# Antibody mutations against a NifU N-terminal domain-containing protein

Target, from Actinomycetota (residues written without a prefix): MDKLSIRIEETPNPNAHRYVLNRQVQEEAKGRFFAADDQPDEPLVLALVQVDGVTNVLLLPNSVTVNKDNERDWKAVDDATLAVIEDHFT

Starting antibody Fv (heavy chain H: and light chain L:, each numbered sequentially): VH: QVQLQQSGAELVKPGASVKLSCKASGYDISKFFLQWVKQRPGQGLEWIGEILARKSYINYNQKFKGKATLTVDTSSSTAYMQLSSLTSEDSAVYYCANEVGDDIYWGQGTTLTVSS VL: DVVMTQTPLSLPVSLGDQASISCRSSQSLLSSSGSNNLHWYLQKPGQSPKLLIYKVSNRASGVPDRFSGSGSGTDFTLKISRVEAEDLGVYFCSQILSLPATFGGGTKLEIK

A model of the two together, with the target as the first chain:
């Protein structure tokens, strides 16, 4: 099994980072949006929406896109998001 | 498909209030930051503020506190901006913009004219 | 507030010319994640602003490769290698690293 790889990409939305994985995170091709108070029951997205400063998450088959509030620092959000993703796949 | 449709042009008298709207189609507007921007000729673009309805979170540019009031009606997927105590300085085109997932979408703008 | 200063305010060109627009910020736009929070918009006559380039050098979808952005810290540049008629309009730089979001005063690209 290949090592988990995660690539952080900038997006046209300045409050979003796209995390591209070599793992499948959802089966359906259509993107799904989750806000923090949607209470999703999938473990990965539930953990992602609970990251401090995260306002919503977009899931695609091989990526997650995390949105933050304007005042939250990207280094902190990236570090927490990476930790959540790494924990999910170990 | 994400689209933002703003309300039509307004002609109002000084001292009145006006409520501008920005209707989203294709998604639940309450999940995402929606922003308002003012554009006057010669003064460029000014950020008014943003609202995230799901978090009851509103940020105003200090310059527009007391002038602008932002709300969202989630059942109609419509954001509103009320402008109070109108003066000629409020004559401008007003845009809404919405941060949805990895992209940002702009409405077509609403022209407000404040004239006696 | 972060002040964004654009030069020139008006840039008359002939079609096919190279164009260069400068944006200077009153504070560094370098985020803690190592990217610069500087974006470029184009507003064509009668239209809303449209994102052209995000985080200095990334072209938005559908933006031709004759547009390029560069810079870091407080000094940023937008270049158009060969101006076409569809490029005419007003260009704005912007930042949202520090609220309130702020915009440059604009550069009008117009035919000589």
């Amino acid at each position: 099994m290949d090592k988990l790889s995660i690539r952080i990409e900038e997006t046209p939305n300045p409050n979003a980072h796209r995390y591209v994985l070599n793992r499948q995170v959802q089966e359906e091709a259509k993107g799904r949006f989750f806000a923090a108070d949607d209470q999703p029951d999938e473990p990965l997205v539930l953990a992602l929406v609970q990251v401090d400063g995260v306002t919503n998450v977009l899931l695609l088959p091989n990526s997650v896109t995390v949105n933050k509030d304007n005042e939250r620092d990207w280094k902190a959000v990236d570090d927490a998001t990476l930790a959540v993703i790494e924990d999910h796949f170990t | 498909q994400v689209q933002l449709q703003q309300s039509g042009a307004e002609l109002v008298k000084p001292g009145a209030s006006v409520k501008l709207s920005c209707k989203a189609s294709g998604y639940d507007i309450s999940k995402f930051f929606l922003q308002w921007v003012k554009q006057r000729p010669g003064q460029g673009l000014e950020w008014i503020g943003e609202i995230l309805a799901r978090k009851s979170y509103i940020n105003y540019n200090q310059k527009f506190k007391g002038k602008a009031t932002l709300t969202v009606d989630t059942s109609s997927s419509t954001a509103y901006m009320q402008l109070s105590s109108l003066t000629s300085e409020d004559s401008a085109v007003y845009y809404c913009a919405n941060e949805v997932g990895d992209d940002i979408y702009w409405g077509q703008g609403t022209t407000l004219t404040v004239s006696s | 507030d972060v002040v964004m200063t654009q030069t020139p305010l008006s840039l008359p060109v002939s079609l096919g010319d190279q164009a260069s627009i400068s944006c200077r910020s009153s504070q560094s736009l370098l985020s803690s994640s190592g990217s610069n929070n500087l974006h470029w918009y184009l507003q064509k006559p009668g239209q809303s602003p449209k994102l052209l380039i995000y985080k200095v050098s990334n072209r938005a979808s559908g933006v031709p490769d004759r547009f390029s952005g560069s810079g870091s810290g407080t000094d940023f540049t937008l270049k158009i290698s060969r101006v076409e008629a569809e490029d005419l309009g007003v260009y704005f730089c912007s930042q949202i690293l520090s609220l309130p979001a702020t915009f440059g005063g604009g550069t009008k690209l117009e035919i000589k």

All structures and binding effects here are computed predictions, and none is an experimental measurement.

## H:Gly101Ser/H:Ile104Phe

What happens when two CDR-H3 residues grow larger?

Result: The trial is predicted to destabilize the complex greatly, leaving no reliable pose. In the parent sequence, the best design so far, H:Gly101 hydrogen-bonds through its backbone to Asn13 and Asn67, while H:Ile104 grazes Pro12. Either larger residue may crowd the loop.

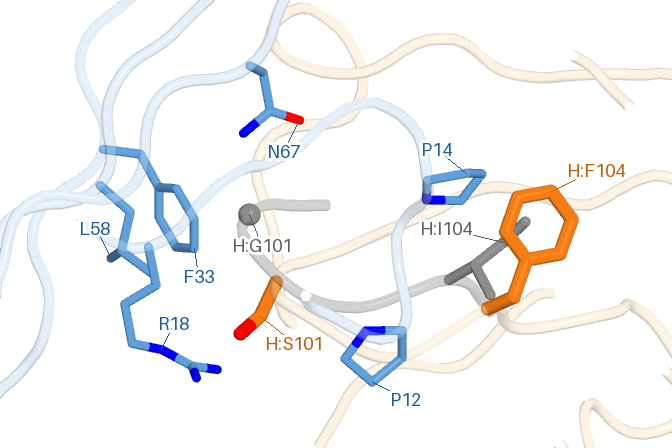
H:Gly101Ser/H:Ile104Phe overlaid on the parent pose near Pro12 and Asn67, with old side chains gray, new ones orange and target residues blue. Here and below, any dashes link polar atoms that lie close in one sampled model; a bond that most other predictions lack is treated as absent in the text.

## H:Ile104Tyr/L:Ser32Ala

How does tyrosine in CDR-H3 fare alongside alanine in CDR-L1?

Result: A large destabilization is predicted, with no dependable binding geometry. Alanine lacks the hydroxyl of L:Ser32, which bonded to Asp73 and the Lys75 backbone, and tyrosine may be too bulky beside Pro12.

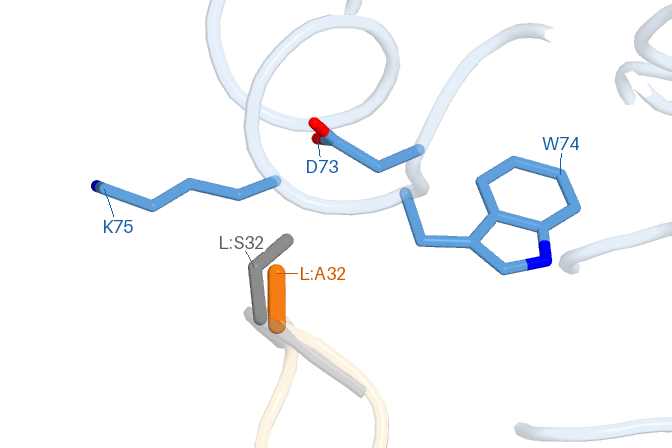
L:Ser32Ala with target Asp73, Trp74 and Lys75.

## H:Phe33His/L:Tyr54Ser

What if aromatic residues in CDR-H1 and the light framework become smaller and more polar?

Result: The pair is predicted to destabilize the complex. Histidine keeps the packing on Thr55 but loses Asp69. L:Tyr54 lay against Glu10, Thr11 and Pro12; serine bonds to the Thr11 backbone but packs only on Pro12. That bond probably cannot make up for the lost surface.

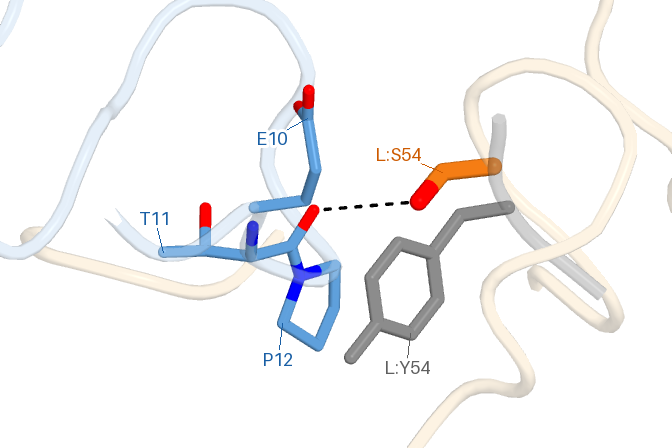
L:Tyr54Ser with target Glu10, Thr11 and Pro12.

## L:Ser35His/L:Lys55Arg

What do larger side chains do in CDR-L1 and CDR-L2?

Result: The model predicts a less stable complex. Both residues keep their polar links to Glu10, and arginine adds hydrogen bonds to His17 and the Pro14 backbone. Contacts with Asn70, Glu71 and Lys75 disappear elsewhere, possibly outweighing those gains.

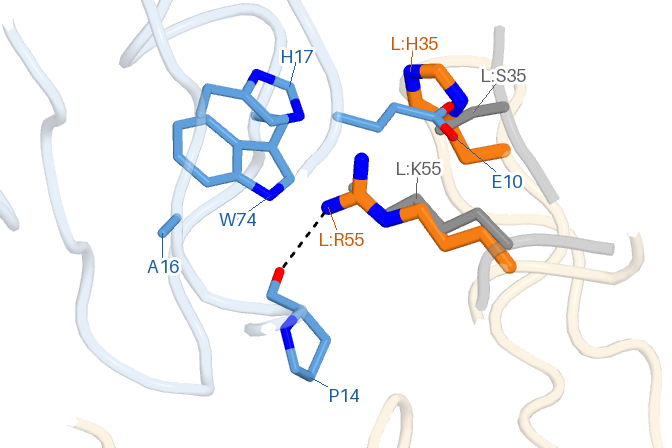
L:Ser35His/L:Lys55Arg with target Glu10, Pro14 and His17.

## H:Gly101Asp/H:Ile104Asn

How does CDR-H3 respond to two polar residues?

Result: Predicted stability falls sharply, and the antibody cannot be placed with confidence. Both replacements of H:Gly101 have now fared badly, suggesting little room where its backbone meets Asn13 and Asn67, although H:Ile104 changed each time too.

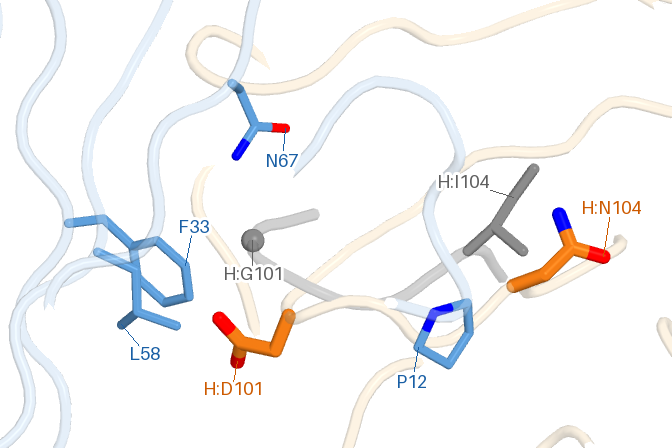
H:Gly101Asp/H:Ile104Asn overlaid on the parent pose near target Pro12, Phe33 and Asn67.

## H:Phe32His/L:Ile96Trp

What comes of histidine in CDR-H1 and tryptophan in CDR-L3?

Result: This trial is predicted to destabilize the complex severely and yields no trustworthy pose. H:Phe32 rested on Phe33 and Asn56, and L:Ile96 on Pro14 and Asn70. Histidine is less hydrophobic, and tryptophan may not fit.

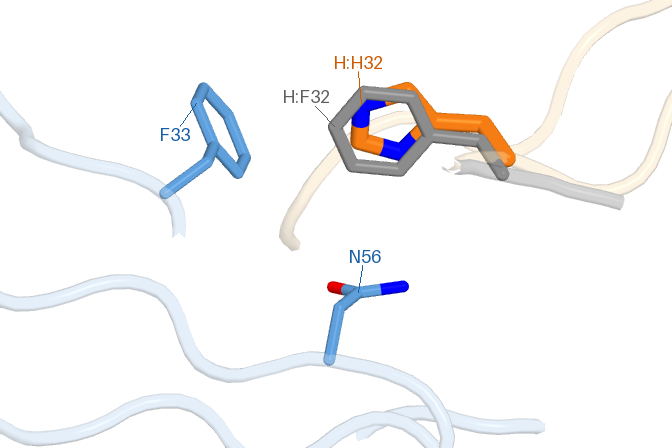
H:Phe32His with target Phe33 and Asn56.

## H:Glu99Leu/L:Asn37Tyr

What is the effect of leucine in CDR-H3 with tyrosine in CDR-L1?

Result: These mutations are predicted to stabilize the complex, and both enter the parent sequence. L:Asn37 had no lasting contact, whereas tyrosine packs on Pro14 and hydrogen-bonds to Trp74. Leucine gives up glutamate's bond to Asn15 and only brushes Asn13, Asn15 and Asn67, while H:Ile104 settles onto Pro12. Tyrosine's reach and the removal of a possibly buried charge could both help.

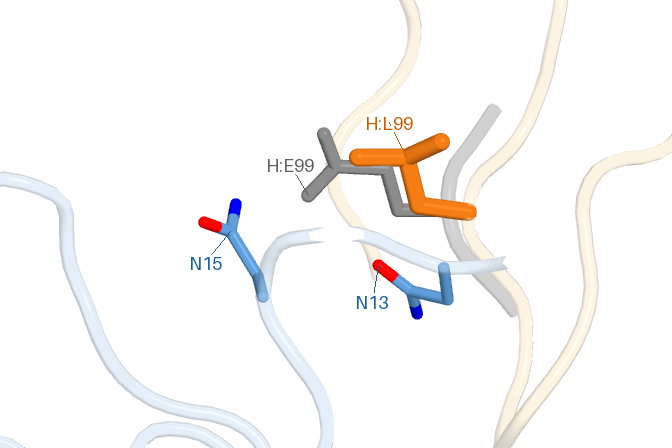
H:Glu99Leu with target Asn13 and Asn15.

## H:Leu52Thr/L:Tyr54Asp

What if CDR-H2 takes a threonine and the light framework an aspartate?

Result: The complex is predicted to be far less stable, and the pose shifts. Threonine loses leucine's contact with Thr55. Aspartate retains Pro12 but not Thr11, and brings negative charge near Glu10. CDR-H3 also loses backbone bonds to Asn13 and Asn67, suggesting that the disturbance spreads.

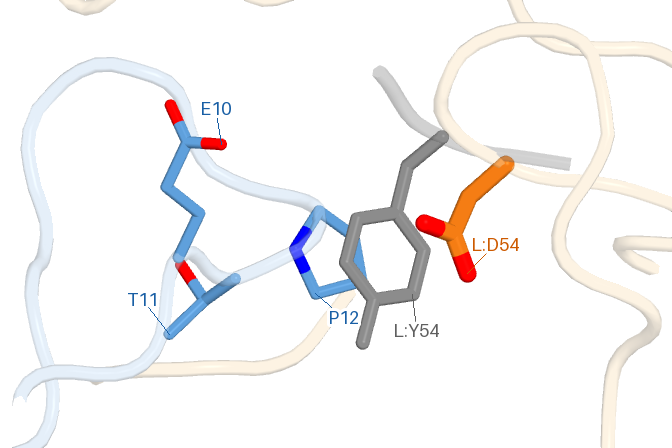
L:Tyr54Asp with target Glu10, Thr11 and Pro12.

## L:Ser32Thr/L:Lys55Gln

How do threonine in CDR-L1 and glutamine in CDR-L2 fare?

Result: Stabilization is predicted, and the parent sequence takes both mutations. Threonine skims Asp73 as serine did. Glutamine packs on Glu10 like the lysine, which by now had no salt bridge there. The gain may be indirect: L:Tyr54 regains packing on Glu10 and L:Asn58 hydrogen-bonds to it, though some packing on Pro14 is lost.

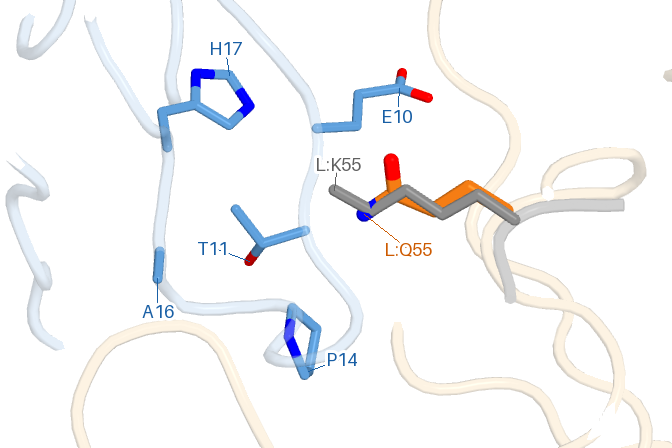
L:Lys55Gln with target Glu10, Thr11 and His17.

## H:Asp103Glu/L:Tyr54Ala

What follows from a longer acid in CDR-H3 and alanine in the light framework?

Result: The pair is predicted to destabilize the complex strongly. Glutamate loses aspartate's packing on Pro12, while alanine keeps only Pro12 of tyrosine's partners. CDR-H3 again loses backbone bonds to Asn13 and Asn67. Every replacement of L:Tyr54 has fared poorly, so its ring probably supports this region, though it never changed alone.

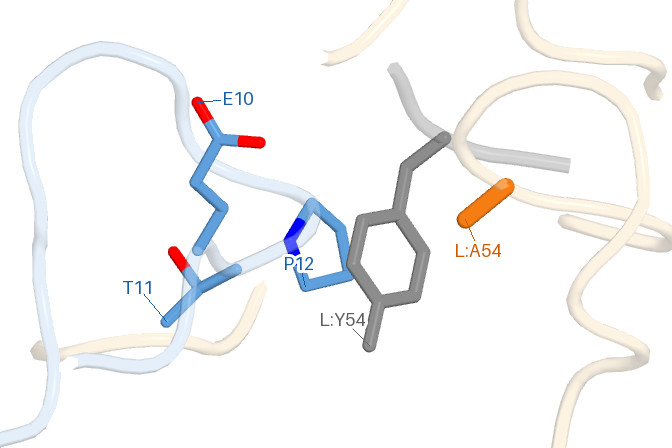
L:Tyr54Ala with target Glu10, Thr11 and Pro12.

## H:Asp102Asn/L:Gln55Tyr

What happens when CDR-H3 loses a charge and CDR-L2 gains a ring?

Result: Predicted stability is essentially unchanged, and the parent sequence stays. Asparagine forfeits the Arg18 salt bridge and the backbone bond to Thr11, but keeps the one to Asn13 and bonds to Thr65. Tyrosine packs on Glu10 as glutamine did. Losses and gains appear to balance.

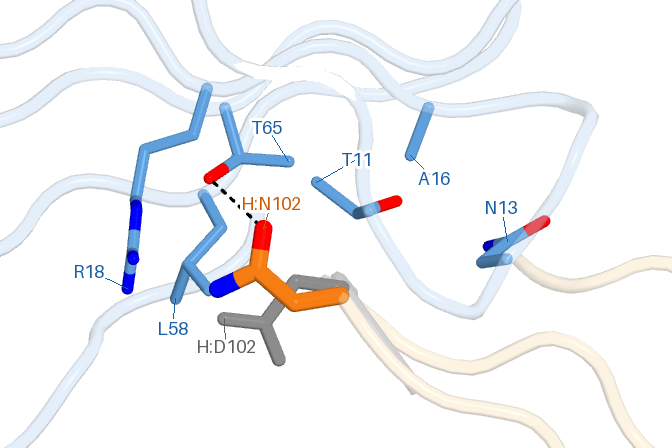
H:Asp102Asn with target Thr11, Asn13, Arg18 and Thr65.

## H:Asp102Asn/L:Tyr37Trp

What if the same asparagine is paired with tryptophan in CDR-L1?

Result: This combination is predicted to destabilize the complex. Asparagine again trades Arg18 for Thr65. Tryptophan packs on Pro14 and Trp74 but loses tyrosine's hydrogen bond to Trp74, and neighbors release Glu10. Since asparagine was tolerated in the previous trial, tryptophan is the likelier cause.

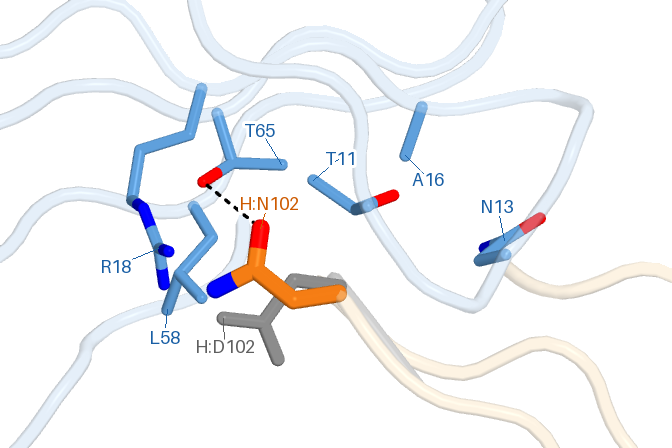
H:Asp102Asn with target Thr11, Asn13, Arg18 and Thr65.

## H:Phe32Tyr/L:Ile96Leu

How do conservative changes in CDR-H1 and CDR-L3 fare?

Result: The prediction is a loss of stability. Tyrosine still packs on Phe33 and Asn56, and leucine on Pro14. However, neighboring H:Lys31 loses its hydrogen bonds to Phe33 and Asn56, perhaps because the added hydroxyl nudges CDR-H1.

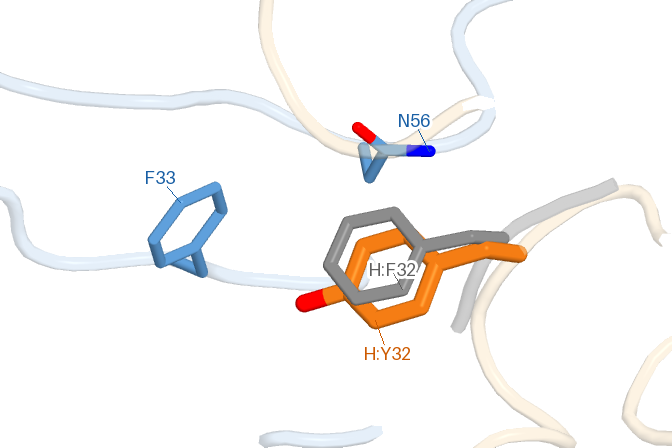
H:Phe32Tyr with target Phe33 and Asn56.

## H:Leu99Glu/H:Asp103Asn

What if CDR-H3 regains one acid and gives up another?

Result: A large destabilization of the complex is predicted. Glutamate keeps Asn13 and restores the Asn15 bond, and asparagine still packs on Pro12, although H:Ile104 leaves it. These contacts hardly explain the drop. Burying glutamate may be costly, or H:Asp103 may help shape the loop.

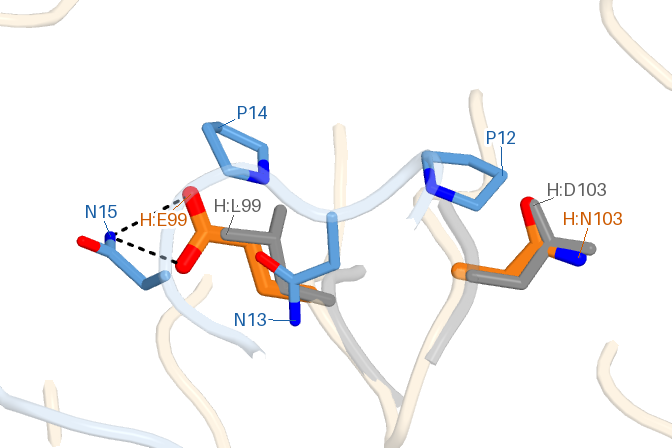
H:Leu99Glu/H:Asp103Asn with target Pro12, Asn13 and Asn15.

## H:Ile104Val/L:Leu99Phe

What do valine in CDR-H3 and phenylalanine in CDR-L3 do?

Result: The model predicts little change in stability, so neither is kept. Valine retains Asn13 but loses Pro12, and phenylalanine packs on Asn70 as leucine did. Both positions seem to tolerate these hydrophobic substitutes.

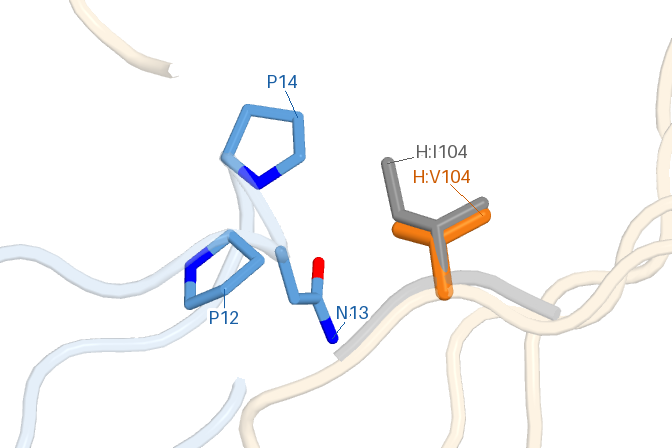
H:Ile104Val with target Pro12, Asn13 and Pro14.

## H:Phe32His/H:Arg54His

What comes of histidines in both CDR-H1 and CDR-H2?

Result: Together they are predicted to destabilize the complex. H:His32 keeps Phe33 but loses Asn56, and H:Lys31 loses its bond to Phe33. H:His54 reaches Ala35 and the Thr55 backbone but gives up arginine's salt bridges to Asp37 and Asp38. A short, mostly neutral side chain probably suits this acidic loop less well.

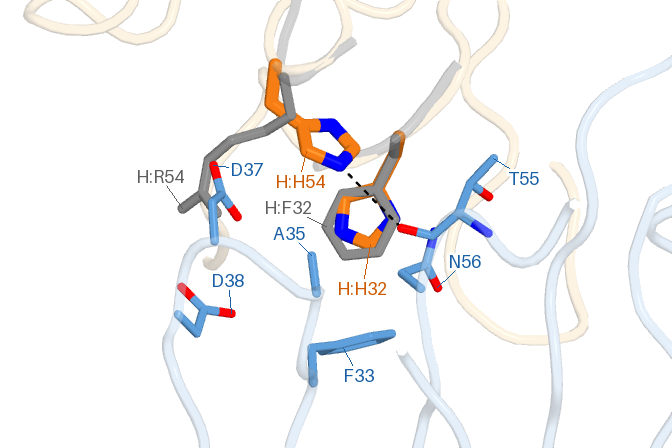
H:Phe32His/H:Arg54His with target Phe33, Asp37, Asp38 and Asn56.

## H:Phe32Tyr/L:His39Asn

How does tyrosine in CDR-H1 combine with asparagine in CDR-L1?

Result: Predicted stability drops steeply. Tyrosine retains its packing, but H:Lys31 again loses its bonds to Phe33 and Asn56. Asparagine loses histidine's faint contacts with Pro12 and Pro14. The drop exceeds that of the earlier H:Phe32Tyr trial, hinting that L:His39 matters more than its contacts suggest.

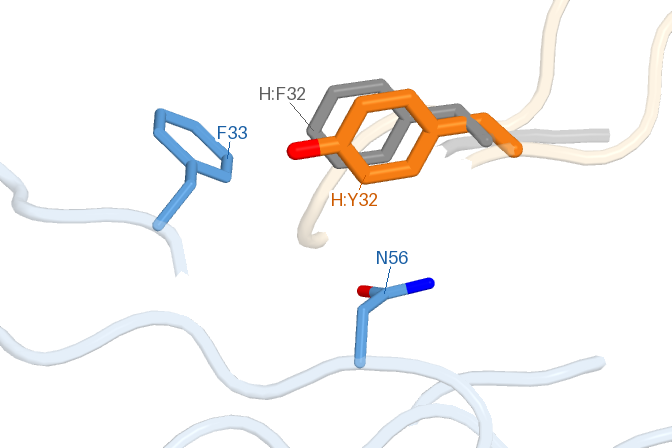
H:Phe32Tyr with target Phe33 and Asn56.

## H:Glu50Asp/L:Ser33Ala

What if CDR-H2 takes a shorter acid and CDR-L1 loses a hydroxyl?

Result: The trial is predicted to leave stability about the same, and the parent sequence stands. Aspartate preserves the hydrogen bond to Asn70. Alanine packs on Trp74, which serine only grazed, apparently with little net effect.

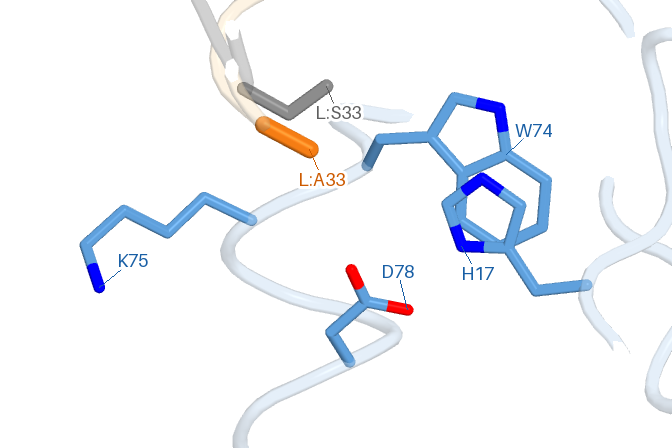
L:Ser33Ala with target Trp74 and Lys75.

## What the target asks of a binder

The best design carries H:Glu99Leu/L:Ser32Thr/L:Asn37Tyr/L:Lys55Gln and is predicted to form a far more stable complex than the starting antibody.

Final sequence: VH: QVQLQQSGAELVKPGASVKLSCKASGYDISKFFLQWVKQRPGQGLEWIGEILARKSYINYNQKFKGKATLTVDTSSSTAYMQLSSLTSEDSAVYYCANLVGDDIYWGQGTTLTVSS VL: DVVMTQTPLSLPVSLGDQASISCRSSQSLLSTSGSNYLHWYLQKPGQSPKLLIYQVSNRASGVPDRFSGSGSGTDFTLKISRVEAEDLGVYFCSQILSLPATFGGGTKLEIK

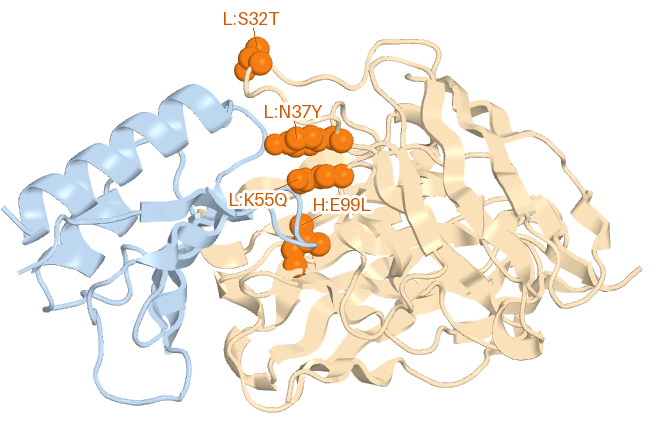
The whole final complex, with the target pale blue, the antibody pale orange and the side chains that differ from the start as orange spheres.

Because mutations came in pairs, preferences at single positions are inferences. The predictions favor close coverage of the target loop from Glu10 to Asn15, using the aromatic ring of L:Tyr54, the backbones of H:Gly101 and H:Asp102, the short acid H:Asp103, and aliphatic H:Leu99 and H:Ile104. Beside Glu10, neutral L:Gln55 serves without a salt bridge.

Around that loop, they favor L:Tyr37 to pack on and hydrogen-bond to Trp74, an unmodified H:Phe32 ring against Phe33 and Asn56, H:Leu52 on Thr55, and positive H:Lys31 and H:Arg54 facing Asp37 and Asp38.

They disfavor shrinking L:Tyr54, giving H:Gly101 a side chain, placing aromatic or polar residues at H:104, adding polarity at H:32, and replacing L:His39 with asparagine. Extra hydrogen bonds alone are a poor guide, as several trials gain them and still lose predicted stability.